# Nanobody substitutions against an Oscillospiraceae DUF6514 family protein

Target, a DUF6514 family protein from Oscillospiraceae (possibly one domain of it): MRKRFIARASCCGRLVRYYLLVNAASGGSRMYGILIEGGGSQEKIPAITPSRRRIQSLLEQLVQGCVTPVTVRDVVEDWLLM

Starting nanobody (both chains numbered sequentially): QVQLVESGGGLVQPGGSLRLSCAASGFTISDASMYWVRQAPGKGPEWLSHMSAKGGSTKYTDSVKGRFTISRDNAKNTLYLQMNSLKPDDTAVYYCVALVYYDDPRFYWGQGTQVTVSS

The predicted pose of the binder on its target:
């Protein structure tokens, strides 16, 4: 699993960092995830979608909205259930 | 077209209360995940509260838990935020946000309503 830094944002006076997680193909499929760090906490969601387009769109929206480690799992779960 | 219009903001003294409304159009509010997000001057957005779609389960960040209550009226297609025991630190623009599915899930933001807590 590789970690790629995507963006940094100032959220409520705190620095938040956003990373793309790239999982090596298990069974031939690549899966993308995210890692968000900030405020002394982090949240890692290692396997969200095999679609590069969808994960990029999700990450852009998370960065734009300053979604933090405390909230991101709920947001991603809602995003997946849609 | 998806539209979210917030209202109910204003000036209130510390310890006071306000109720924010978010009128939704272009989608059925019970089919979307709904959020309240605030942005204080010079700061990034803070995601305060969440109401999941169909089941209506709710979550709050620690800074507002016990003071703020998210609710919805499906007949009016409207989301609410009841804010009690307001503090100067609650001063911000408050946004209604919806996660709505058409082709892909997307976040839609309202224009925001200003809340100012000052003596």

All structures and binding outcomes described here were computed by a predictive model rather than measured.

1. The first mutant combined Tyr101Glu and Pro105Leu in CDR3. In the starting design, which served as the initial baseline, Tyr101 lay against target Met82, and Pro105 against target Trp79 and Met82. Predicted affinity was essentially unchanged, and the baseline was retained. Leu105 kept both hydrophobic contacts, while Glu101 only grazed Met82, suggesting that the tyrosine ring was dispensable.

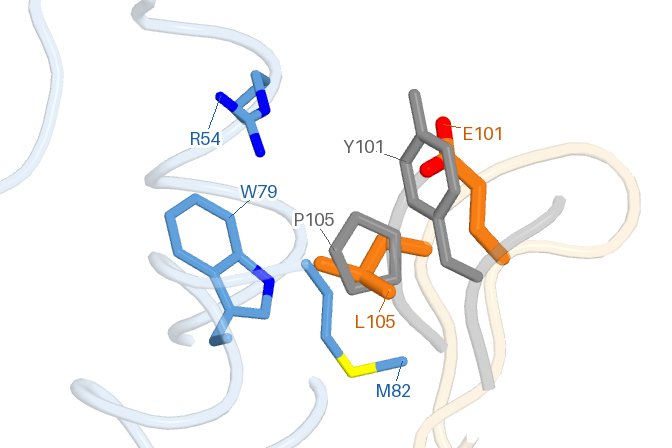
Pro105Leu and Tyr101Glu near target Arg54, Trp79 and Met82, with old side chains gray, new ones orange and target residues blue. Throughout, dashed lines are the polar contacts of just the one model drawn; the text follows the consensus of the predictions, so the two can differ.

2. Ala32Phe in CDR1 was paired with Tyr101Val. Ala32 had made marginal contact with target Met82, on which Tyr101 rested. The mutant matched the baseline in predicted affinity and was not adopted. Both new side chains packed against Met82, but the binder's Pro105 no longer did, so one hydrophobic contact may simply have replaced another.

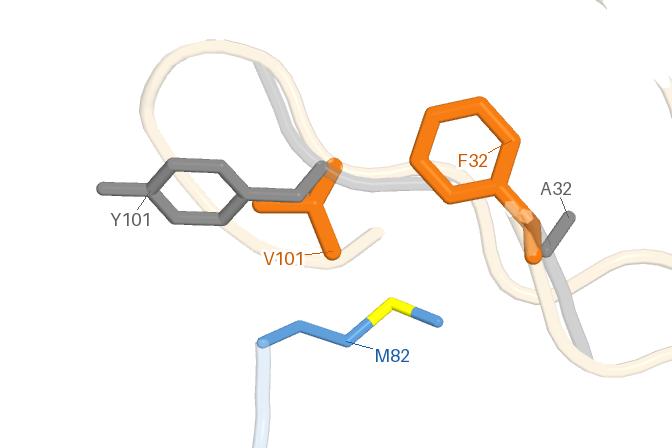
Tyr101Val and Ala32Phe beside target Met82.

3. Lys59Glu in CDR2 was tested with Arg106His in CDR3. Lys59 had formed a salt bridge with target Asp74, and Arg106 had leaned on target Gln61. Predicted affinity was lower, so neither was kept. The model could not place this mutant reliably. A glutamate facing Asp74 would turn attraction into repulsion, a plausible cause, although the histidine may have contributed.

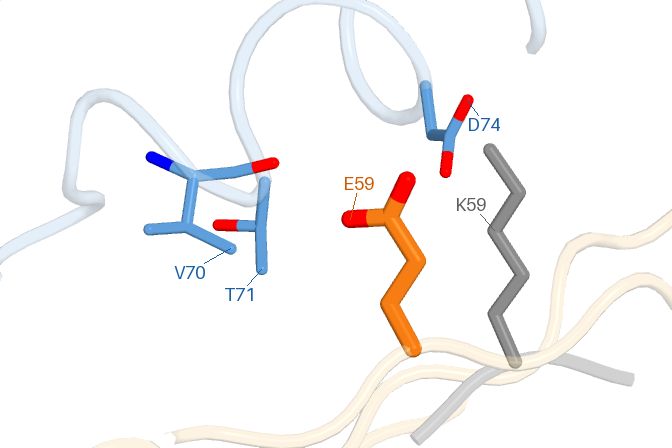
Lys59Glu with target Val70, Thr71 and Asp74.

4. The next substitutions were Leu99Glu and Pro105Gly, both in CDR3. Leu99 had contacted target Asp78, Trp79 and Met82, sharing the last two with Pro105. The pair lowered predicted affinity and was discarded. No dependable pose emerged. Glutamate would put a negative charge beside Asp78 and two nonpolar side chains, while glycine would remove packing surface and loosen the loop.

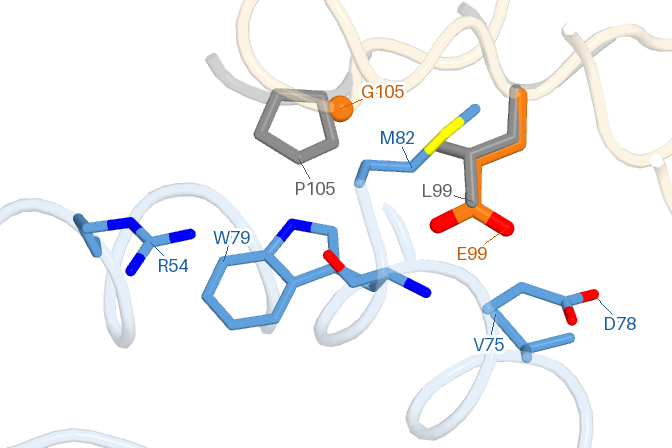
Leu99Glu and Pro105Gly, overlaid on the baseline pose, with target Arg54, Val75, Asp78, Trp79 and Met82.

5. Tyr101Asn alone replaced the ring that lay against target Met82. Predicted affinity was higher, and this mutant became the baseline. Asn101 preserved the contact and added a hydrogen bond to the backbone of Met82, the last residue of the target sequence. A short amide probably suited this chain end because it could reach polar backbone atoms while taking up little room.

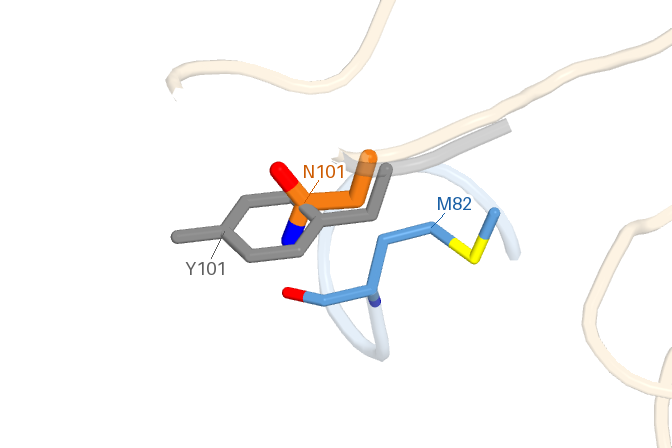
Tyr101Asn next to target Met82.

6. Asp104Ser and Pro105His altered adjacent CDR3 positions. In the new baseline, Asp104 had formed salt bridges with target Arg53 and Arg54, while Pro105 covered target Trp79 and Met82. With lower predicted affinity, the mutant was set aside. His105 retained the packing and formed hydrogen bonds to Gln61 and the Met82 backbone. However, Ser104 had no stable partner, and the binder's Asn101 lost its hydrogen bond. Losing the charge pairs may have outweighed the new bonds.

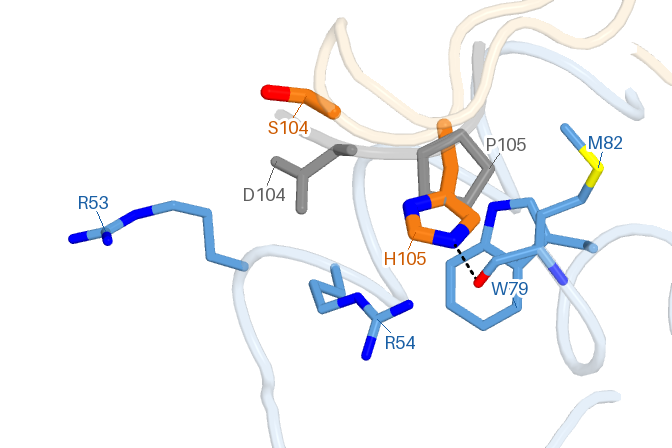
Pro105His and Asp104Ser with target Arg53, Arg54, Trp79 and Met82.

7. Asn101Phe was combined with Arg106Gln. Asn101 had been hydrogen-bonded to the backbone of target Met82, and Arg106 to target Ser57. Predicted affinity fell below the baseline, which was retained. Phe101 spread across target Asp78, Trp79 and Met82, but the binder's Leu99 lost contact with Met82, and Gln106 only brushed target Gln61. The broader packing apparently did not compensate for two lost hydrogen bonds and the disturbance to Leu99.

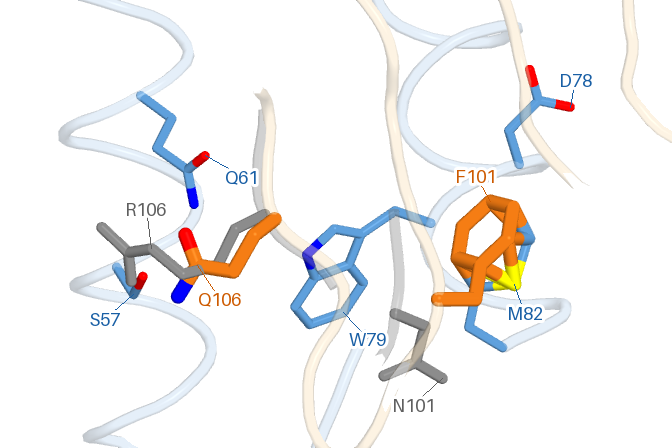
Asn101Phe and Arg106Gln with target Ser57, Gln61, Asp78, Trp79 and Met82.

8. Leu99Pro and Pro105Gly changed two residues that had rested on target Trp79 and Met82, with Leu99 also touching Asp78. The result was lower predicted affinity, and both were dropped. Pro99 reached Asp78 and Met82 but not Trp79, while Gly105 hydrogen-bonded through its backbone to Gln61 and Trp79. Elsewhere in the binder, Tyr35 gained hydrogen bonds, Asn101 lost one, and Ser33 and Trp47 lost some packing. The new polar contacts seemed a poor exchange for hydrophobic cover on Trp79.

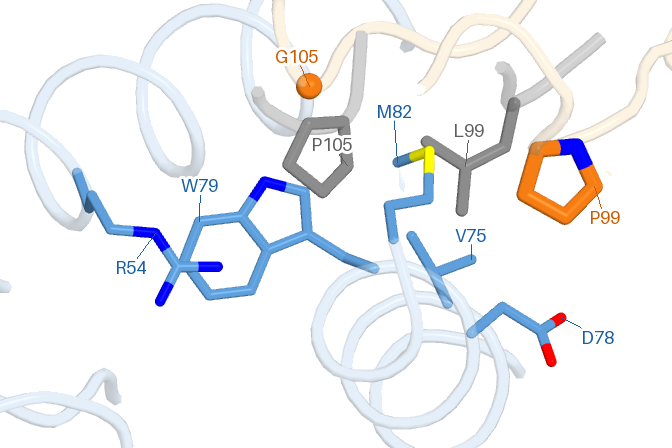
Leu99Pro and Pro105Gly with target Arg54, Val75, Asp78, Trp79 and Met82.

9. Lys59Pro was introduced with Leu99Tyr. Lys59 had paired with target Asp74, and Leu99 had sat against target Asp78, Trp79 and Met82. Predicted affinity was much lower, and the baseline stood. The binding arrangement was too uncertain to interpret. Proline would remove the salt bridge and could distort the binder's strand, while tyrosine might be too large for the leucine's space.

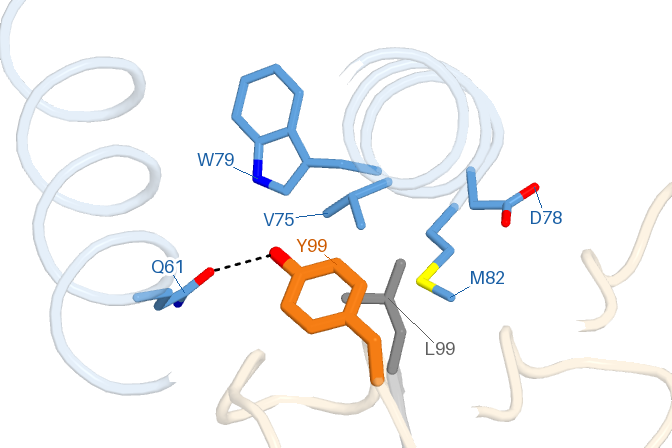
Leu99Tyr with target Gln61, Val75, Asp78, Trp79 and Met82.

10. Tyr35Gln in CDR1 accompanied Pro105Ile in CDR3. Tyr35 had hydrogen-bonded to target Asp78, and Pro105 had contacted target Trp79 and Met82. This mutant had much higher predicted affinity and became the baseline. The pose shifted, with Gln35 bonding to the backbone of target Gly65 and Ile105 keeping both of the proline's contacts. The binder's Trp47 left target Gly65 and Val67 and gained Val70, while its His50 picked up target Asp74. Framework Pro45 also formed a backbone-to-backbone hydrogen bond with target Cys12. The gain probably reflected this overall reseating and could not be assigned to either substitution alone.

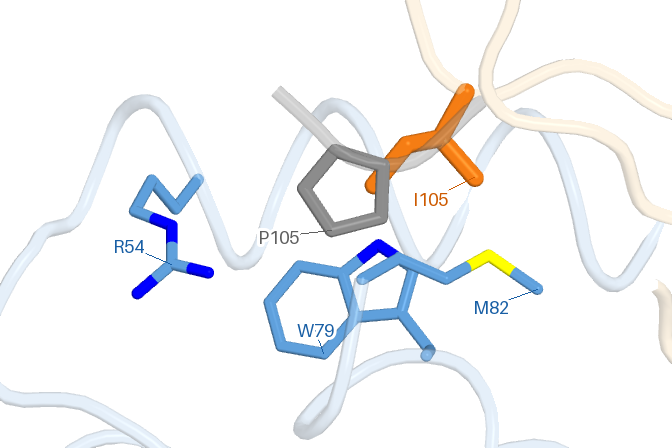
Pro105Ile with target Arg54, Trp79 and Met82.

11. Asn101Leu was tested alone. In the shifted pose, Asn101 had packed against target Met82, though without its earlier hydrogen bond. Predicted affinity was far lower, so asparagine was kept. Leu101 touched target Asp78 and Met82, but the binder's Leu99 lost Trp79 and Met82, and framework Trp109 lost target Cys66. The added leucine appeared to compete with its neighbor for the same surface.

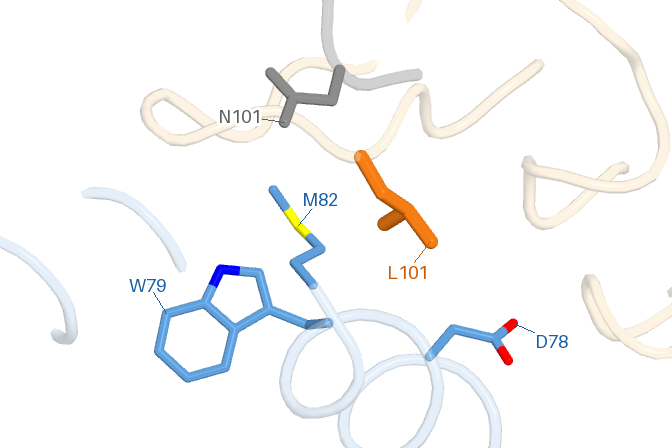
Asn101Leu with target Asp78, Trp79 and Met82.

12. Asn101Ile placed a different aliphatic side chain at the same contact with target Met82. It gave much lower predicted affinity and was not carried forward. Ile101 still touched Met82, but three other binder residues lost packing: Ser33 on target Asp78, Leu99 on Trp79, and Ile105 on Met82. Since valine had been tolerated in the second mutant, the problem was probably crowding in this pose rather than hydrophobicity itself.

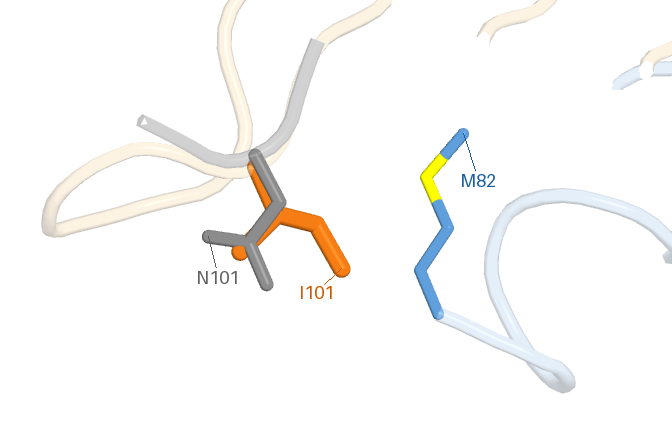
Asn101Ile beside target Met82.

13. Asp31Gly and Ser33Lys both lay in CDR1. Asp31 had scarcely reached target Met82, whereas Ser33 had packed against target Asp78 and hydrogen-bonded to it. Predicted affinity dropped sharply, and the pair was rejected. The model found no convincing pose. Although lysine complements aspartate in charge, it may have been too long for a site occupied by serine, and an effect of the glycine could not be excluded.

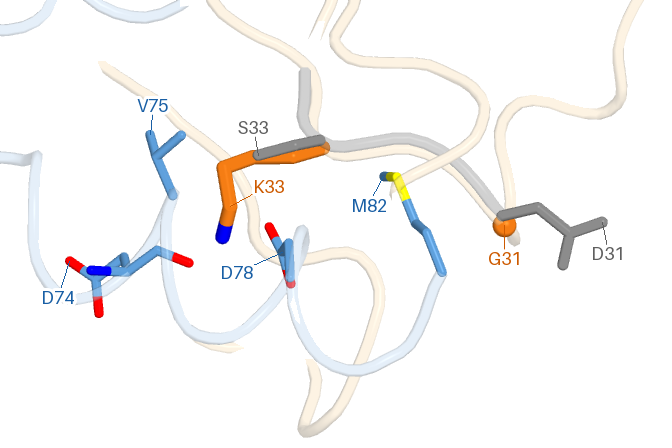
Ser33Lys and Asp31Gly, overlaid on the baseline pose, with target Asp74, Val75, Asp78 and Met82.

14. Leu99Val shortened the side chain lying against target Trp79 and Met82. Much lower predicted affinity followed, and leucine was retained. No reliable complex was obtained. Valine is also hydrophobic, but branches closer to the backbone and may not have reached these residues. This single substitution suggested a need for leucine's particular shape, consistent with the paired mutants carrying glutamate, proline or tyrosine here.

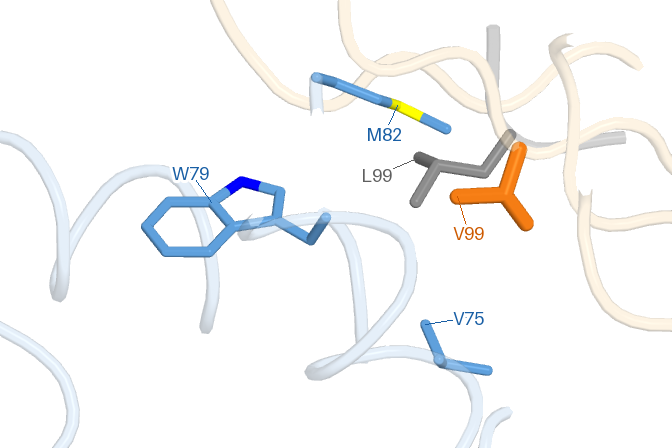
Leu99Val, overlaid on the baseline pose, with target Val75, Trp79 and Met82.

15. Ser52Asn and Lys54Leu changed two CDR2 residues that had only skimmed target Asp78. Predicted affinity rose, making this mutant the baseline. Asn52 lightly touched target Asp74 and Asp78, and Leu54 had no persistent contact. The binder's Ser57 gained a hydrogen bond to Asp74, and its His50 moved from Asp74 to target Val75. Binder Ser33 and Lys59 lost packing on Asp78 and Asp74, respectively. The new side chains did not themselves explain the gain, which may have come from a small adjustment of the loop.

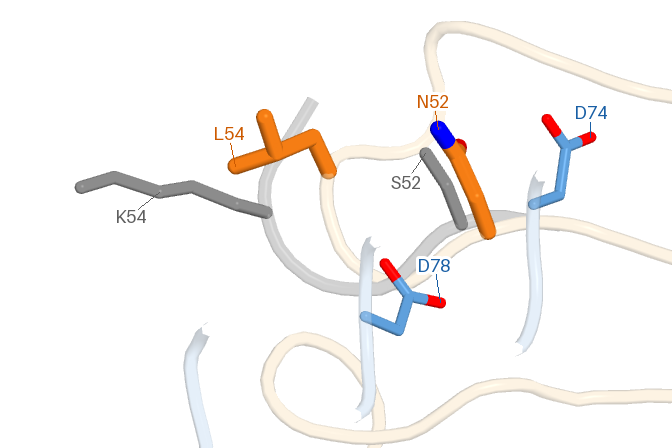
Ser52Asn and Lys54Leu with target Asp74 and Asp78.

16. Ile105Thr was paired with Phe107Leu in CDR3. Ile105 had covered target Trp79 and Met82. Phe107 had packed against target Gln61, Gly65 and Val67, with its backbone hydrogen-bonded to Gln61. Predicted affinity was far below the baseline, and neither substitution was kept. The pose could not be established. Both changes reduced nonpolar surface, and threonine added a hydroxyl beside a hydrophobic patch, so either could have been responsible.

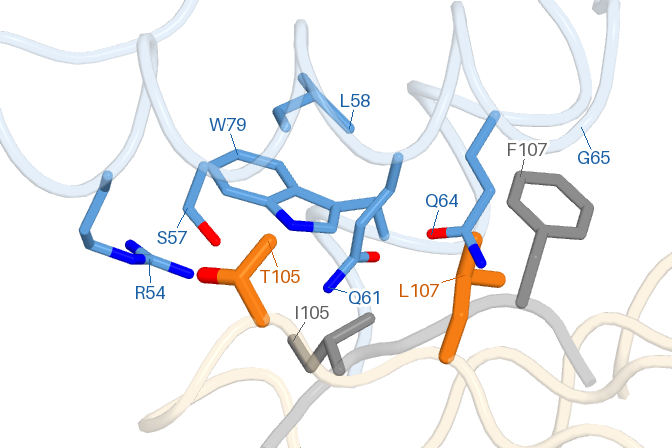
Ile105Thr and Phe107Leu with target Arg54, Ser57, Leu58, Gln61, Gln64, Gly65 and Trp79.

17. Asn52His and Gly55Ser were made in CDR2. Asn52 had been in slight contact with target Asp74 and Asp78, and Gly55 had no lasting partner. The mutant showed much lower predicted affinity and was not adopted. His52 hydrogen-bonded to both aspartates and packed on them and on target Glu77, while Ser55 remained unengaged. The binder's Ser33 and His50 also gained contacts with the aspartates. However, binder Gln35 lost its bond to target Gly65, Trp47 left target Thr68, and His50 left target Val75. Closer engagement of the acidic residues may have pulled the binder out of position elsewhere, or serine may have strained a turn suited to glycine.

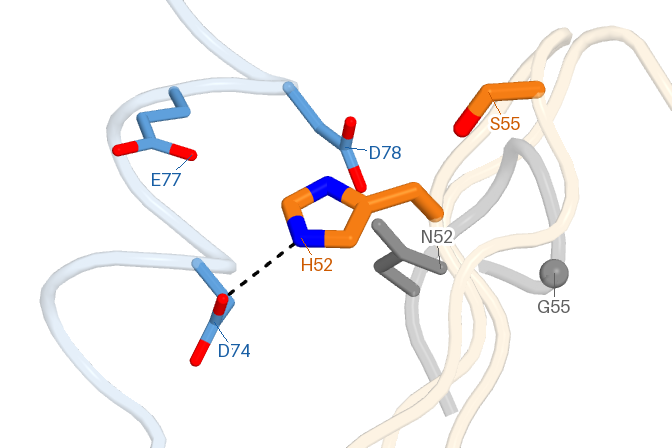
Asn52His and Gly55Ser with target Asp74, Glu77 and Asp78.

The best design was the fifteenth mutant, which carried Tyr35Gln, Ser52Asn, Lys54Leu, Tyr101Asn and Pro105Ile. Its predicted affinity was much higher than that of the starting nanobody, and its interface was modelled with confidence.

Final nanobody: QVQLVESGGGLVQPGGSLRLSCAASGFTISDASMQWVRQAPGKGPEWLSHMNALGGSTKYTDSVKGRFTISRDNAKNTLYLQMNSLKPDDTAVYYCVALVNYDDIRFYWGQGTQVTVSS

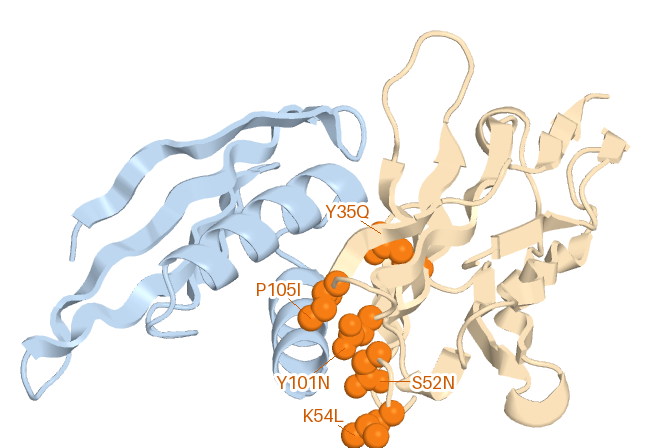
The whole final complex, with the target pale blue, the binder pale orange and side chains that differ from the start shown as orange spheres.

Overall, the predictions favored well-fitted hydrophobic cover for target Trp79 and Met82, supplied by binder Leu99 and Ile105, with a small amide at position 101 alongside. The clearest preferences, because they were tested singly, were leucine over valine at 99 and asparagine over tyrosine, leucine or isoleucine at 101. Target Asp74 and Asp78 were best met by a positive Lys59 and small hydrogen-bonding residues, the binder's Ser33 and Ser57. The favored pose also placed binder Phe107 against target Gln61, Gly65 and Val67, and Gln35 on the Gly65 backbone. The nanobody framework contributed as well, with Pro45 bonded to target Cys12 and Trp47 against Cys12, Thr68, Val70 and Thr71.

The predictions argued against replacing Leu99 or crowding it from position 101. On the less certain evidence of paired substitutions, they also disfavored removing the charge at 59 or 104, putting long or bulky side chains at 33 or 52, and reducing nonpolar surface at 105 and 107. Extra local contacts tended not to raise predicted affinity when they displaced existing ones.